A tyrosine, with its broad ring and polar tip, sits on a helix near the end of our target's chain, with an arginine and a valine about a turn away on either side. The target is an HTH merR-type domain-containing protein from Oscillatoriaceae, possibly just one domain of it.

Target sequence: MVCTEIDYYSIEKVAEMLGVSERTLRRYAAILQKKLGREFDRKKGEPGYTPDAIAALKKFCELRKCKMPIERCAEYLRVNGF

Our 92-residue minibinder starts as: SPEAERETDRLFRVAVRLFDRLKDAIRELRAGNREVRGRALRLGREMLRRAREVRDSAERGRLPEPIREDARQFVRNMEKLLRKAREVAAAA

Backbone model:
């Protein structure tokens, strides 16, 4: 039996979950995509985020709320994981 | 405190530079370059020491809990990487 599907959440829903604007969310996602690459792959072909991407974005937002500089946040996720 | 955040950030940047150099040295060991073995192990030990300094700096400065927890995880991850470096060096 095979029924494996990855749940995707819309950009709007994720921004609401994380308490940031959609513009801010897209900015953070672009930074993480550039820094993490394959580990932060977005869902294929559509504006939305997998649970793994949301976990990374959630951690990024938590660190940003502590006023950690954006580049430092990306480095933390690169070396520490999420 | 802003001073504690800046010091922890400075220490973190040093540790990450060592992390990247160690990753390169491990790659060279896997490619058969045995002459880097000693350097890889020295880099790994220094990297771990610096990671512990990052954790200690974040704890002393009472930085926000998400930052302190990340520093603790950083130490755990660097311990794992040093173990990997020792395994690769032993197999080279």
């Amino acid at each position: 039996m095979v029924c494996t599907e990855i749940d995707y959440y819309s950009i709007e829903k994720v921004a609401e979950m994380l308490g940031v604007s959609e513009r801010t969310l897209r900015r953070y996602a672009a930074i993480l995509q550039k820094k993490l690459g394959r580990e932060f792959d977005r869902k294929k072909g559509e504006p939305g985020y997998t649970p793994d991407a949301i976990a990374a974005l959630k951690k990024f937002c938590e660190l940003r709320k502590c006023k950690m500089p954006i580049e430092r946040c990306a480095e933390y996720l690169r070396v520490n994981g999420f | 405190s802003p001073e504690a955040e800046r010091e922890t950030d400075r220490l973190f940047r040093v540790a990450v530079r060592l992390f990247d150099r160690l990753k390169d040295a491990i790659r060279e060991l896997r490619a058969g370059n045995r002459e880097v073995r000693g350097r890889a192990l020295r880099l790994g030990r220094e990297m771990l020491r610096r990671a512990r300094e990052v954790r200690d700096s974040a704890e002393r400065g009472r930085l926000p809990e998400p930052i302190r927890e990340d520093a603790r995880q950083f130490v755990r991850n660097m311990e794992k990487l040093l173990r990997k470096a020792r395994e690769v060096a032993a197999a080279a």

The binder meets the target mainly through its first and third helices, and that tyrosine is the target's Tyr76. Every structure and binding effect described here is computed, not measured. Mutations are always in the binder, and each candidate is compared with the parent sequence, the best design up to that point.

## Positions 66 and 70

What happens when p.Pro66Val and p.Asp70Phe enter the third helix together? Predicted affinity rises. Asp70 formed a salt bridge with the target's Lys59 and touched Tyr76. Phe70 gives up the bridge but lies against Lys59, Leu63, Tyr76, Leu77 and Asn80, keeping a backbone hydrogen bond to Asn80. Val66 touches the target's Leu63, where proline touched Cys66. This largely nonpolar patch plausibly prefers a ring to a carboxylate, though we cannot divide the credit between the mutations. Both pass into the parent sequence.

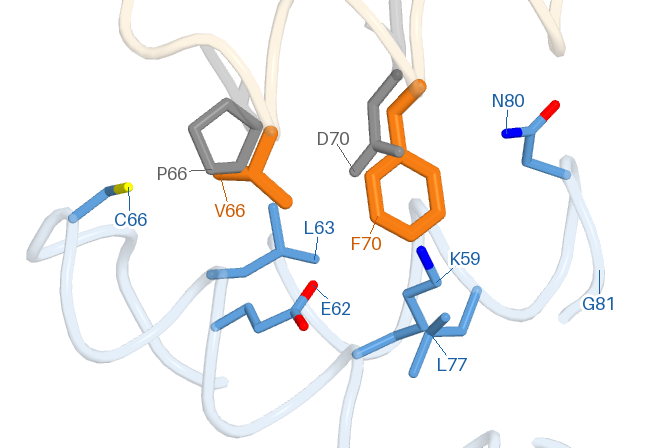
Mutations p.Asp70Phe and p.Pro66Val near the target's Lys59, Leu63, Cys66 and Leu77, with old side chains gray, new ones orange and target residues blue. Only one of the repeated predictions is pictured each time, with dashes for its possible hydrogen bonds; the text goes by what most predictions agree on, which may be fewer bonds.

## Valine at 12

Can the first helix make do with a smaller side chain, through p.Phe12Val? The modelled interaction gets weaker. Phe12 spans the target's Arg72, Glu75, Tyr76 and Val79. Valine keeps Arg72 and Tyr76 and finds Met68, but loses Glu75 and Val79. It is probably too short to cover this stretch of helix, and Phe12 stays.

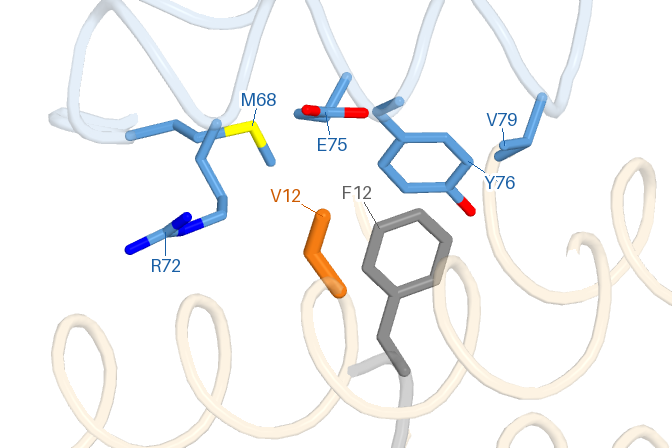
Mutation p.Phe12Val beside the target's Met68, Arg72, Glu75, Tyr76 and Val79.

## Tyrosine at 12

What if we keep the ring and add a hydroxyl, with p.Phe12Tyr? This candidate is far inferior by the score. The binder can no longer be placed reliably on the target, so we have no new contacts to read. The hydroxyl may lack room or a hydrogen-bonding partner where phenylalanine fits. We keep the parent sequence.

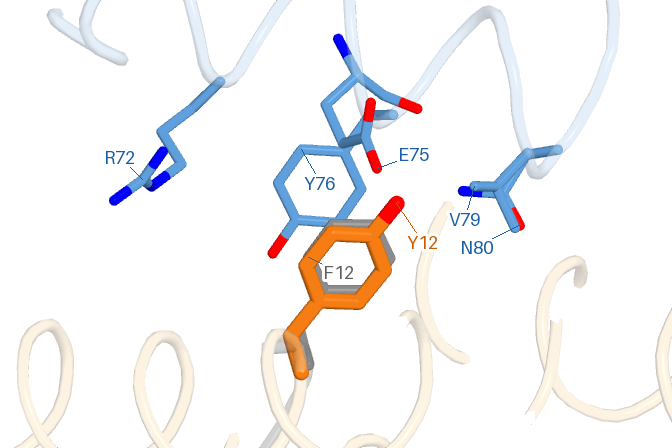
Mutation p.Phe12Tyr with the target's Arg72, Glu75, Tyr76 and Val79.

## Positions 12 and 74

How does the binder respond to p.Phe12Gln with p.Phe74Tyr? Predicted affinity falls sharply, and the arrangement of the complex becomes uncertain. In the parent sequence both phenylalanines touch the target's Val79, and Phe74 also makes a backbone hydrogen bond to Asn80. Bringing polar groups to a nonpolar contact could be costly, but either mutation might be responsible. Neither is kept.

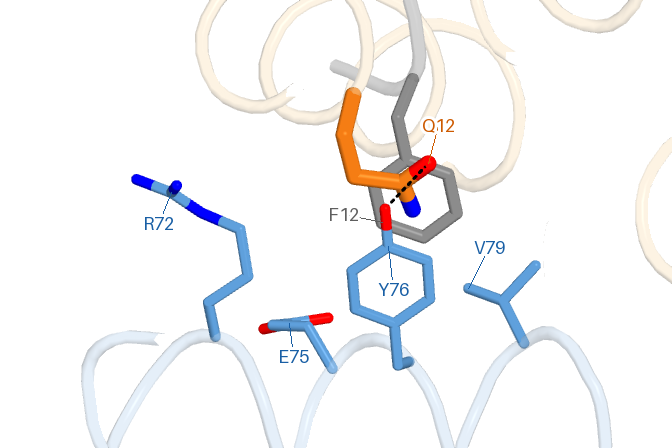
Mutation p.Phe12Gln beside the target's Arg72, Glu75, Tyr76 and Val79.

## Phenylalanine at 16

What does a larger side chain do one turn along, in p.Val16Phe? The candidate is predicted to bind much more weakly. Val16 touches the target's Glu75 and Val79, and the new ring adds Tyr76. But the binder's Phe12 loses Arg72 and Glu75, which suggests that the newcomer crowds its neighbour out of position. A contact gained locally can cost others nearby, and valine remains.

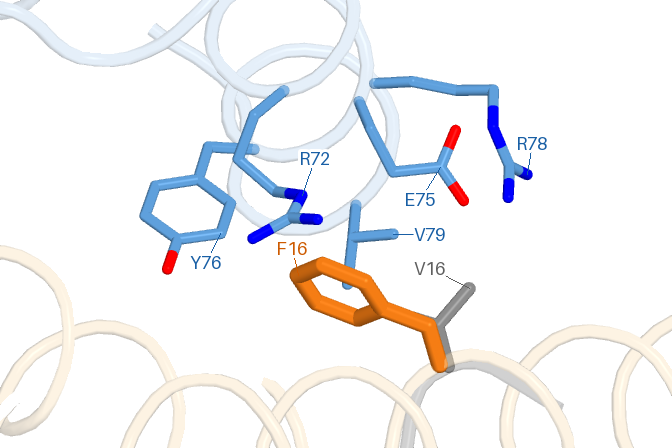
Mutation p.Val16Phe facing the target's Glu75, Tyr76 and Val79.

## Tyrosine at 70

Does a hydroxyl matter on the third helix, in p.Phe70Tyr? Predicted affinity is essentially unchanged. Tyrosine keeps the target's Lys59, Leu63 and Tyr76 and gains a hydrogen bond to Glu62. It stops resting against Leu77 and Asn80, though the backbone bond to Asn80 survives. The polar gain and the lost packing seem to cancel, so Phe70 stays.

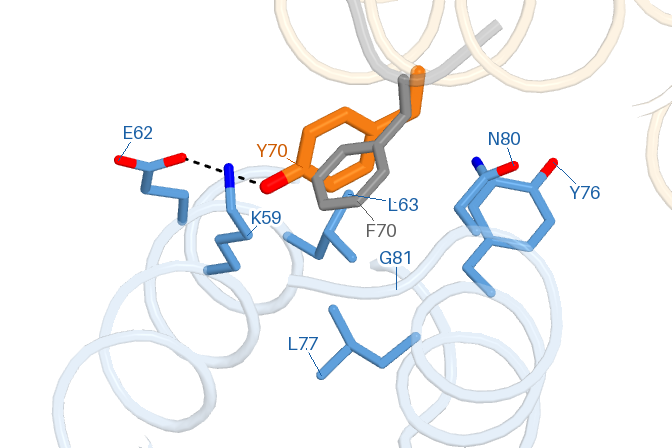
Mutation p.Phe70Tyr among the target's Lys59, Glu62, Leu63, Tyr76 and Leu77.

## Methionine at 73

What about exchanging an amide for a thioether, with p.Gln73Met? The modelled interaction gets stronger. Gln73 touched only the target's Asn80, while methionine also reaches Phe82, the last residue of the chain. A flexible, nonpolar side chain suits an aromatic face, which may explain the gain. The binder's Glu69 also forms a salt bridge with the target's Lys59. Met73 joins the parent sequence.

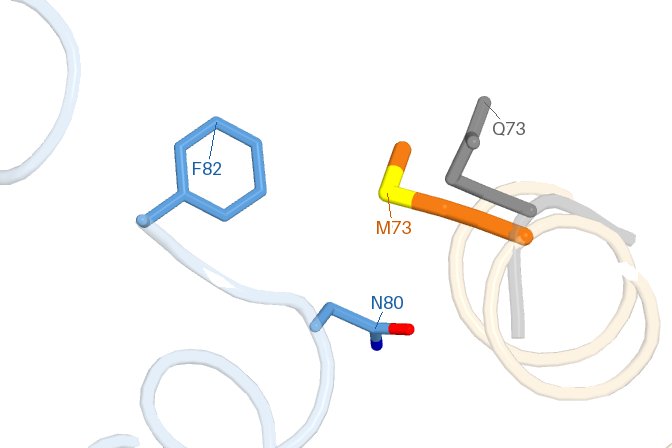
Mutation p.Gln73Met beside the target's Asn80 and Phe82.

## Tyrosine at 13

The binder's Arg13 lies close to the target's Arg72, so what comes of removing one positive charge with p.Arg13Tyr? Predicted affinity falls steeply. Tyrosine still touches Arg72 and even hydrogen-bonds to it, in place of the like-charge pairing. Elsewhere the binder's Met73 loses Phe82, but the local contacts do not explain so large a drop. Arg13 is retained.

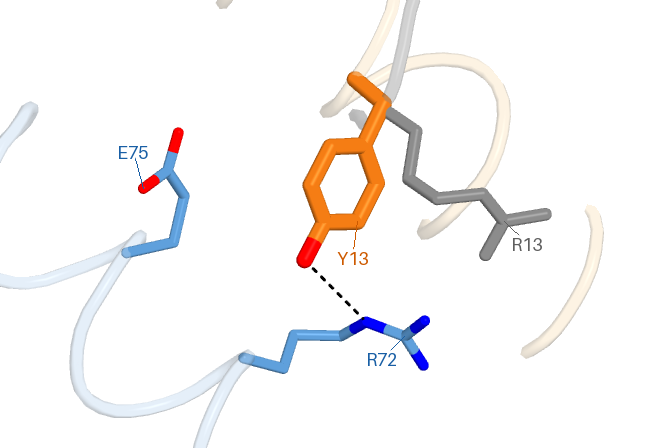
Mutation p.Arg13Tyr next to the target's Arg72 and Glu75.

## Position 12 alongside Met73

How does p.Phe12Tyr fare now that the parent sequence carries Met73? Once again, the candidate is far inferior by the score. Phenylalanine's contacts with the target's Arg72, Glu75, Tyr76 and Val79 give way to a complex with no dependable geometry. Seeing this in two backgrounds strengthens the inference that the hydroxyl fits poorly here, and Phe12 stays.

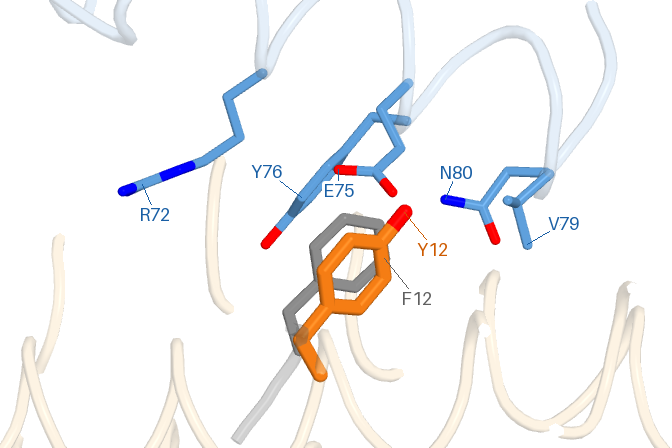
Mutation p.Phe12Tyr in the Met73 background, with the target's Arg72, Glu75, Tyr76 and Val79.

## Methionine at 19, tyrosine at 70

What follows from pairing p.Phe19Met with p.Phe70Tyr? The modelled interaction gets much weaker. Met19 touches the target's Val79, as phenylalanine did. In this parent sequence Phe70 reaches Lys59 and Phe82, and Tyr70 loses both while gaining Asn80. The Glu69 bridge to the target's Lys59 and the Met73 contact with its Phe82 also disappear. We cannot assign the damage to one mutation, and both are dropped.

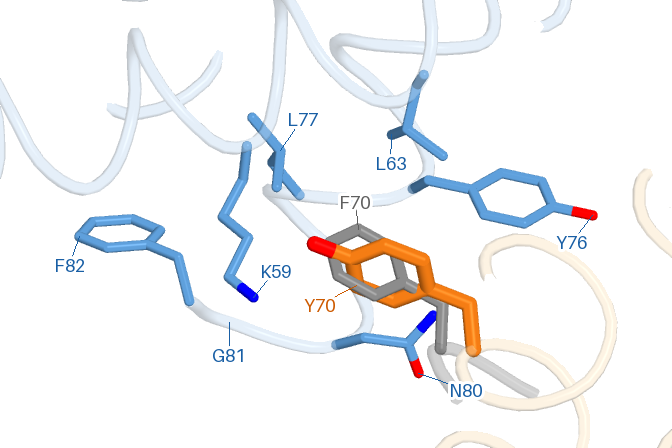
Mutation p.Phe70Tyr, made together with p.Phe19Met, near the target's Lys59, Leu63, Tyr76, Leu77 and Phe82.

## Tyrosines at 19 and 70

And if the pair is p.Phe19Tyr with p.Phe70Tyr? This candidate is predicted to bind more weakly than the parent sequence, though the drop is smaller. Tyr19 keeps the target's Val79, while Tyr70 loses Leu77 and Phe82. Again the binder's Glu69 parts from Lys59 and its Met73 from Phe82. The comparison hints that position 19 prefers a ring, and Tyr70, neutral earlier, may sit less well beside Met73. Neither mutation is carried forward.

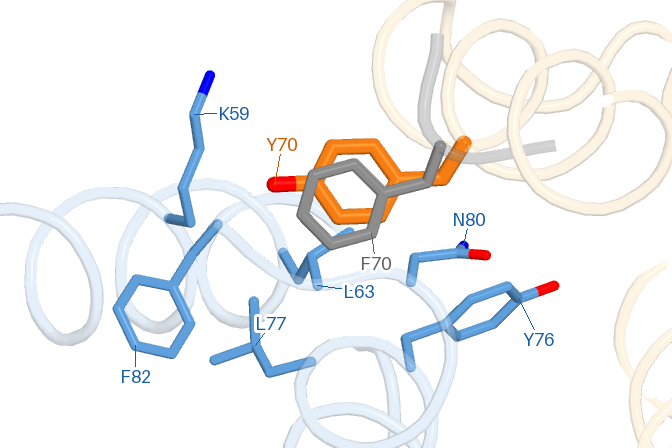
Mutation p.Phe70Tyr, made together with p.Phe19Tyr, near the target's Lys59, Leu63, Tyr76, Leu77 and Phe82.

## Positions 20 and 77

What do p.Asp20Tyr and p.Asn77Arg do to the polar contacts? Predicted affinity falls a long way. Asp20 formed a salt bridge with the target's Arg78, and tyrosine makes a hydrogen bond to Glu75 instead. Asn77 hydrogen-bonded to both the backbone and side chain of the target's Asn80, whereas arginine merely leans on Val79 and Asn80. The short originals are probably better matched to their partners, although their separate contributions are unknown. Both stay.

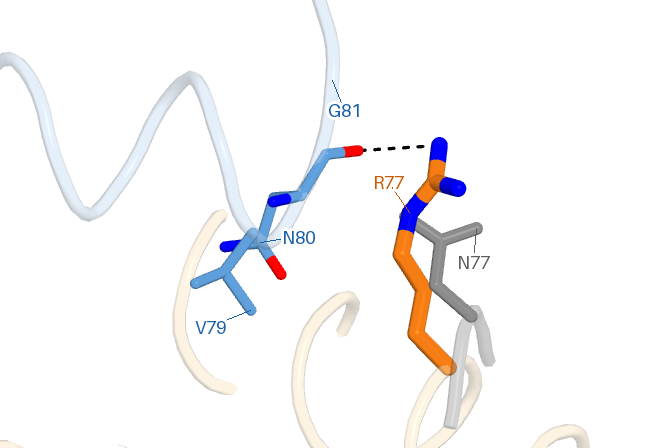
Mutation p.Asn77Arg beside the target's Val79, Asn80 and Gly81.

## Positions 64 and 69

Where do we land with p.Pro64Met, in the loop before the third helix, and p.Glu69Leu? The candidate is far inferior by the score. Met64 touches the target's Cys66 just as proline did, but Leu69 cannot form the Lys59 salt bridge and finds no lasting partner. The binder's Phe12 also loses Val79, and its Met73 loses Phe82. The missing charge, a looser loop or both could be the cause. The parent sequence stands.

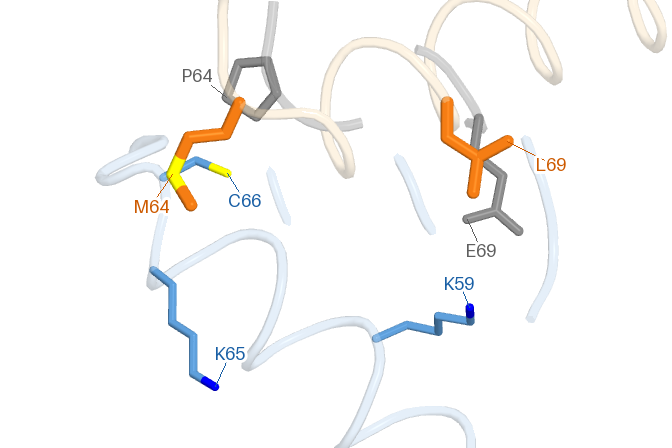
Mutations p.Pro64Met and p.Glu69Leu near the target's Lys59, Lys65 and Cys66.

## Tyrosine at 73

How does a ring compare with methionine, in p.Met73Tyr? The modelled interaction gets far weaker. Methionine rests against the target's Asn80 and Phe82, while tyrosine only grazes Asn80 and misses Phe82. The rigid ring presumably cannot follow the path that a flexible chain takes, so Met73 remains.

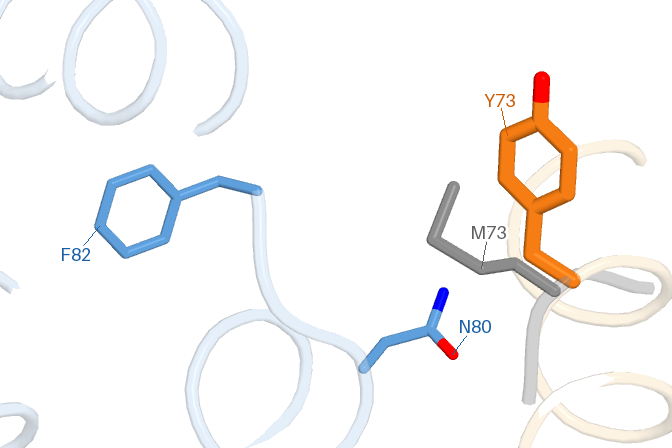
Mutation p.Met73Tyr with the target's Asn80 and Phe82.

## Histidine at 12

Can a different ring serve on the first helix, with p.Phe12His? Predicted affinity falls heavily, and no trustworthy binding arrangement emerges. Histidine is smaller and more polar than the phenylalanine covering the target's Arg72, Glu75, Tyr76 and Val79. Together with the other substitutions here, this suggests that both size and nonpolar character matter. We keep Phe12.

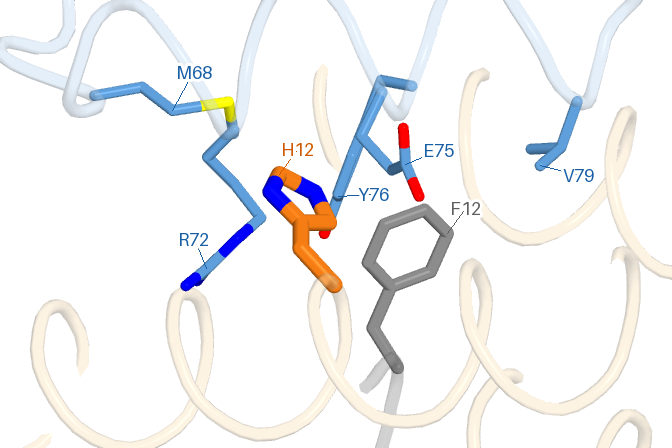
Mutation p.Phe12His, laid onto the parent sequence's pose, beside the target's Arg72, Glu75, Tyr76 and Val79.

## Positions 9 and 74

What is the effect of p.Asp9Gly with p.Phe74Ile? The candidate is predicted to bind far more weakly, and its position on the target is unresolved. Glycine removes Asp9's salt bridge with the target's Arg72 and tends to destabilize helices. Isoleucine replaces a ring lying against Val79 with a shorter, branched side chain. Either could matter, and neither is adopted.

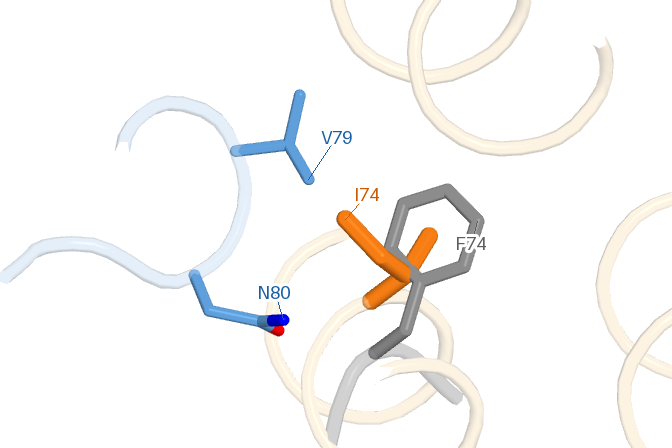
Mutation p.Phe74Ile, laid onto the parent sequence's pose, near the target's Val79 and Asn80.

## Methionine at 70

What happens when a flexible chain replaces the ring, in p.Phe70Met? This candidate is superior by the score. Methionine keeps the target's Leu63, Tyr76, Leu77 and Phe82, lets go of Lys59, and makes a backbone hydrogen bond to Asn80 that Phe70 lacks in this parent sequence. It may settle into the nonpolar patch more easily than either ring does. Met70 is carried forward.

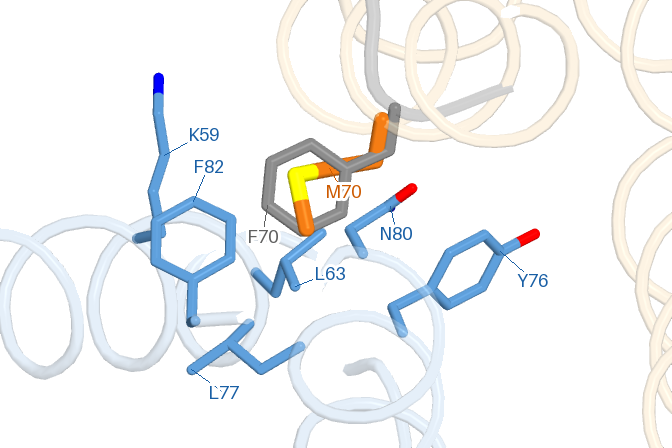
Mutation p.Phe70Met among the target's Leu63, Tyr76, Leu77, Asn80 and Phe82.

## What the target asks of a binder

The best design overall carries p.Pro66Val, p.Asp70Met and p.Gln73Met. It is far superior to the starting design by the score, and its interface is predicted with confidence.

Final sequence: SPEAERETDRLFRVAVRLFDRLKDAIRELRAGNREVRGRALRLGREMLRRAREVRDSAERGRLPEVIREMARMFVRNMEKLLRKAREVAAAA

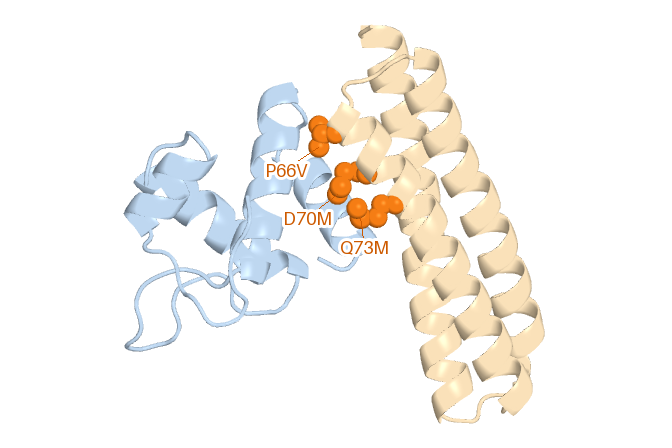
The final complex, with the target pale blue, the binder pale orange and side chains that differ from the start as orange spheres.

The predictions favor a nonpolar centre with matched polar partners around it. On the binder's first helix, they favor phenylalanine at 12, across the target's Arg72, Glu75, Tyr76 and Val79, and a small valine at 16 beside it. On the third helix, they favor flexible methionines at 70 and 73, the first against the target's Leu63, Tyr76 and Leu77, and both reaching Phe82.

Other preferences rest on paired mutations and are less certain. These include the binder's Phe19 and Phe74 on the target's Val79, Pro64 on Cys66, Val66 on Leu63, and Asn77 hydrogen-bonded to Asn80. The same caution applies to Asp9, Asp20 and Glu69, which pair with the target's Arg72, Arg78 and Lys59, respectively.

The predictions argue against smaller or more polar residues at 12, extra bulk at 16, and tyrosine at 13 or 73. A new ring or hydrogen bond is not enough here: the favored side chains fit their own patch while largely preserving their neighbours' contacts.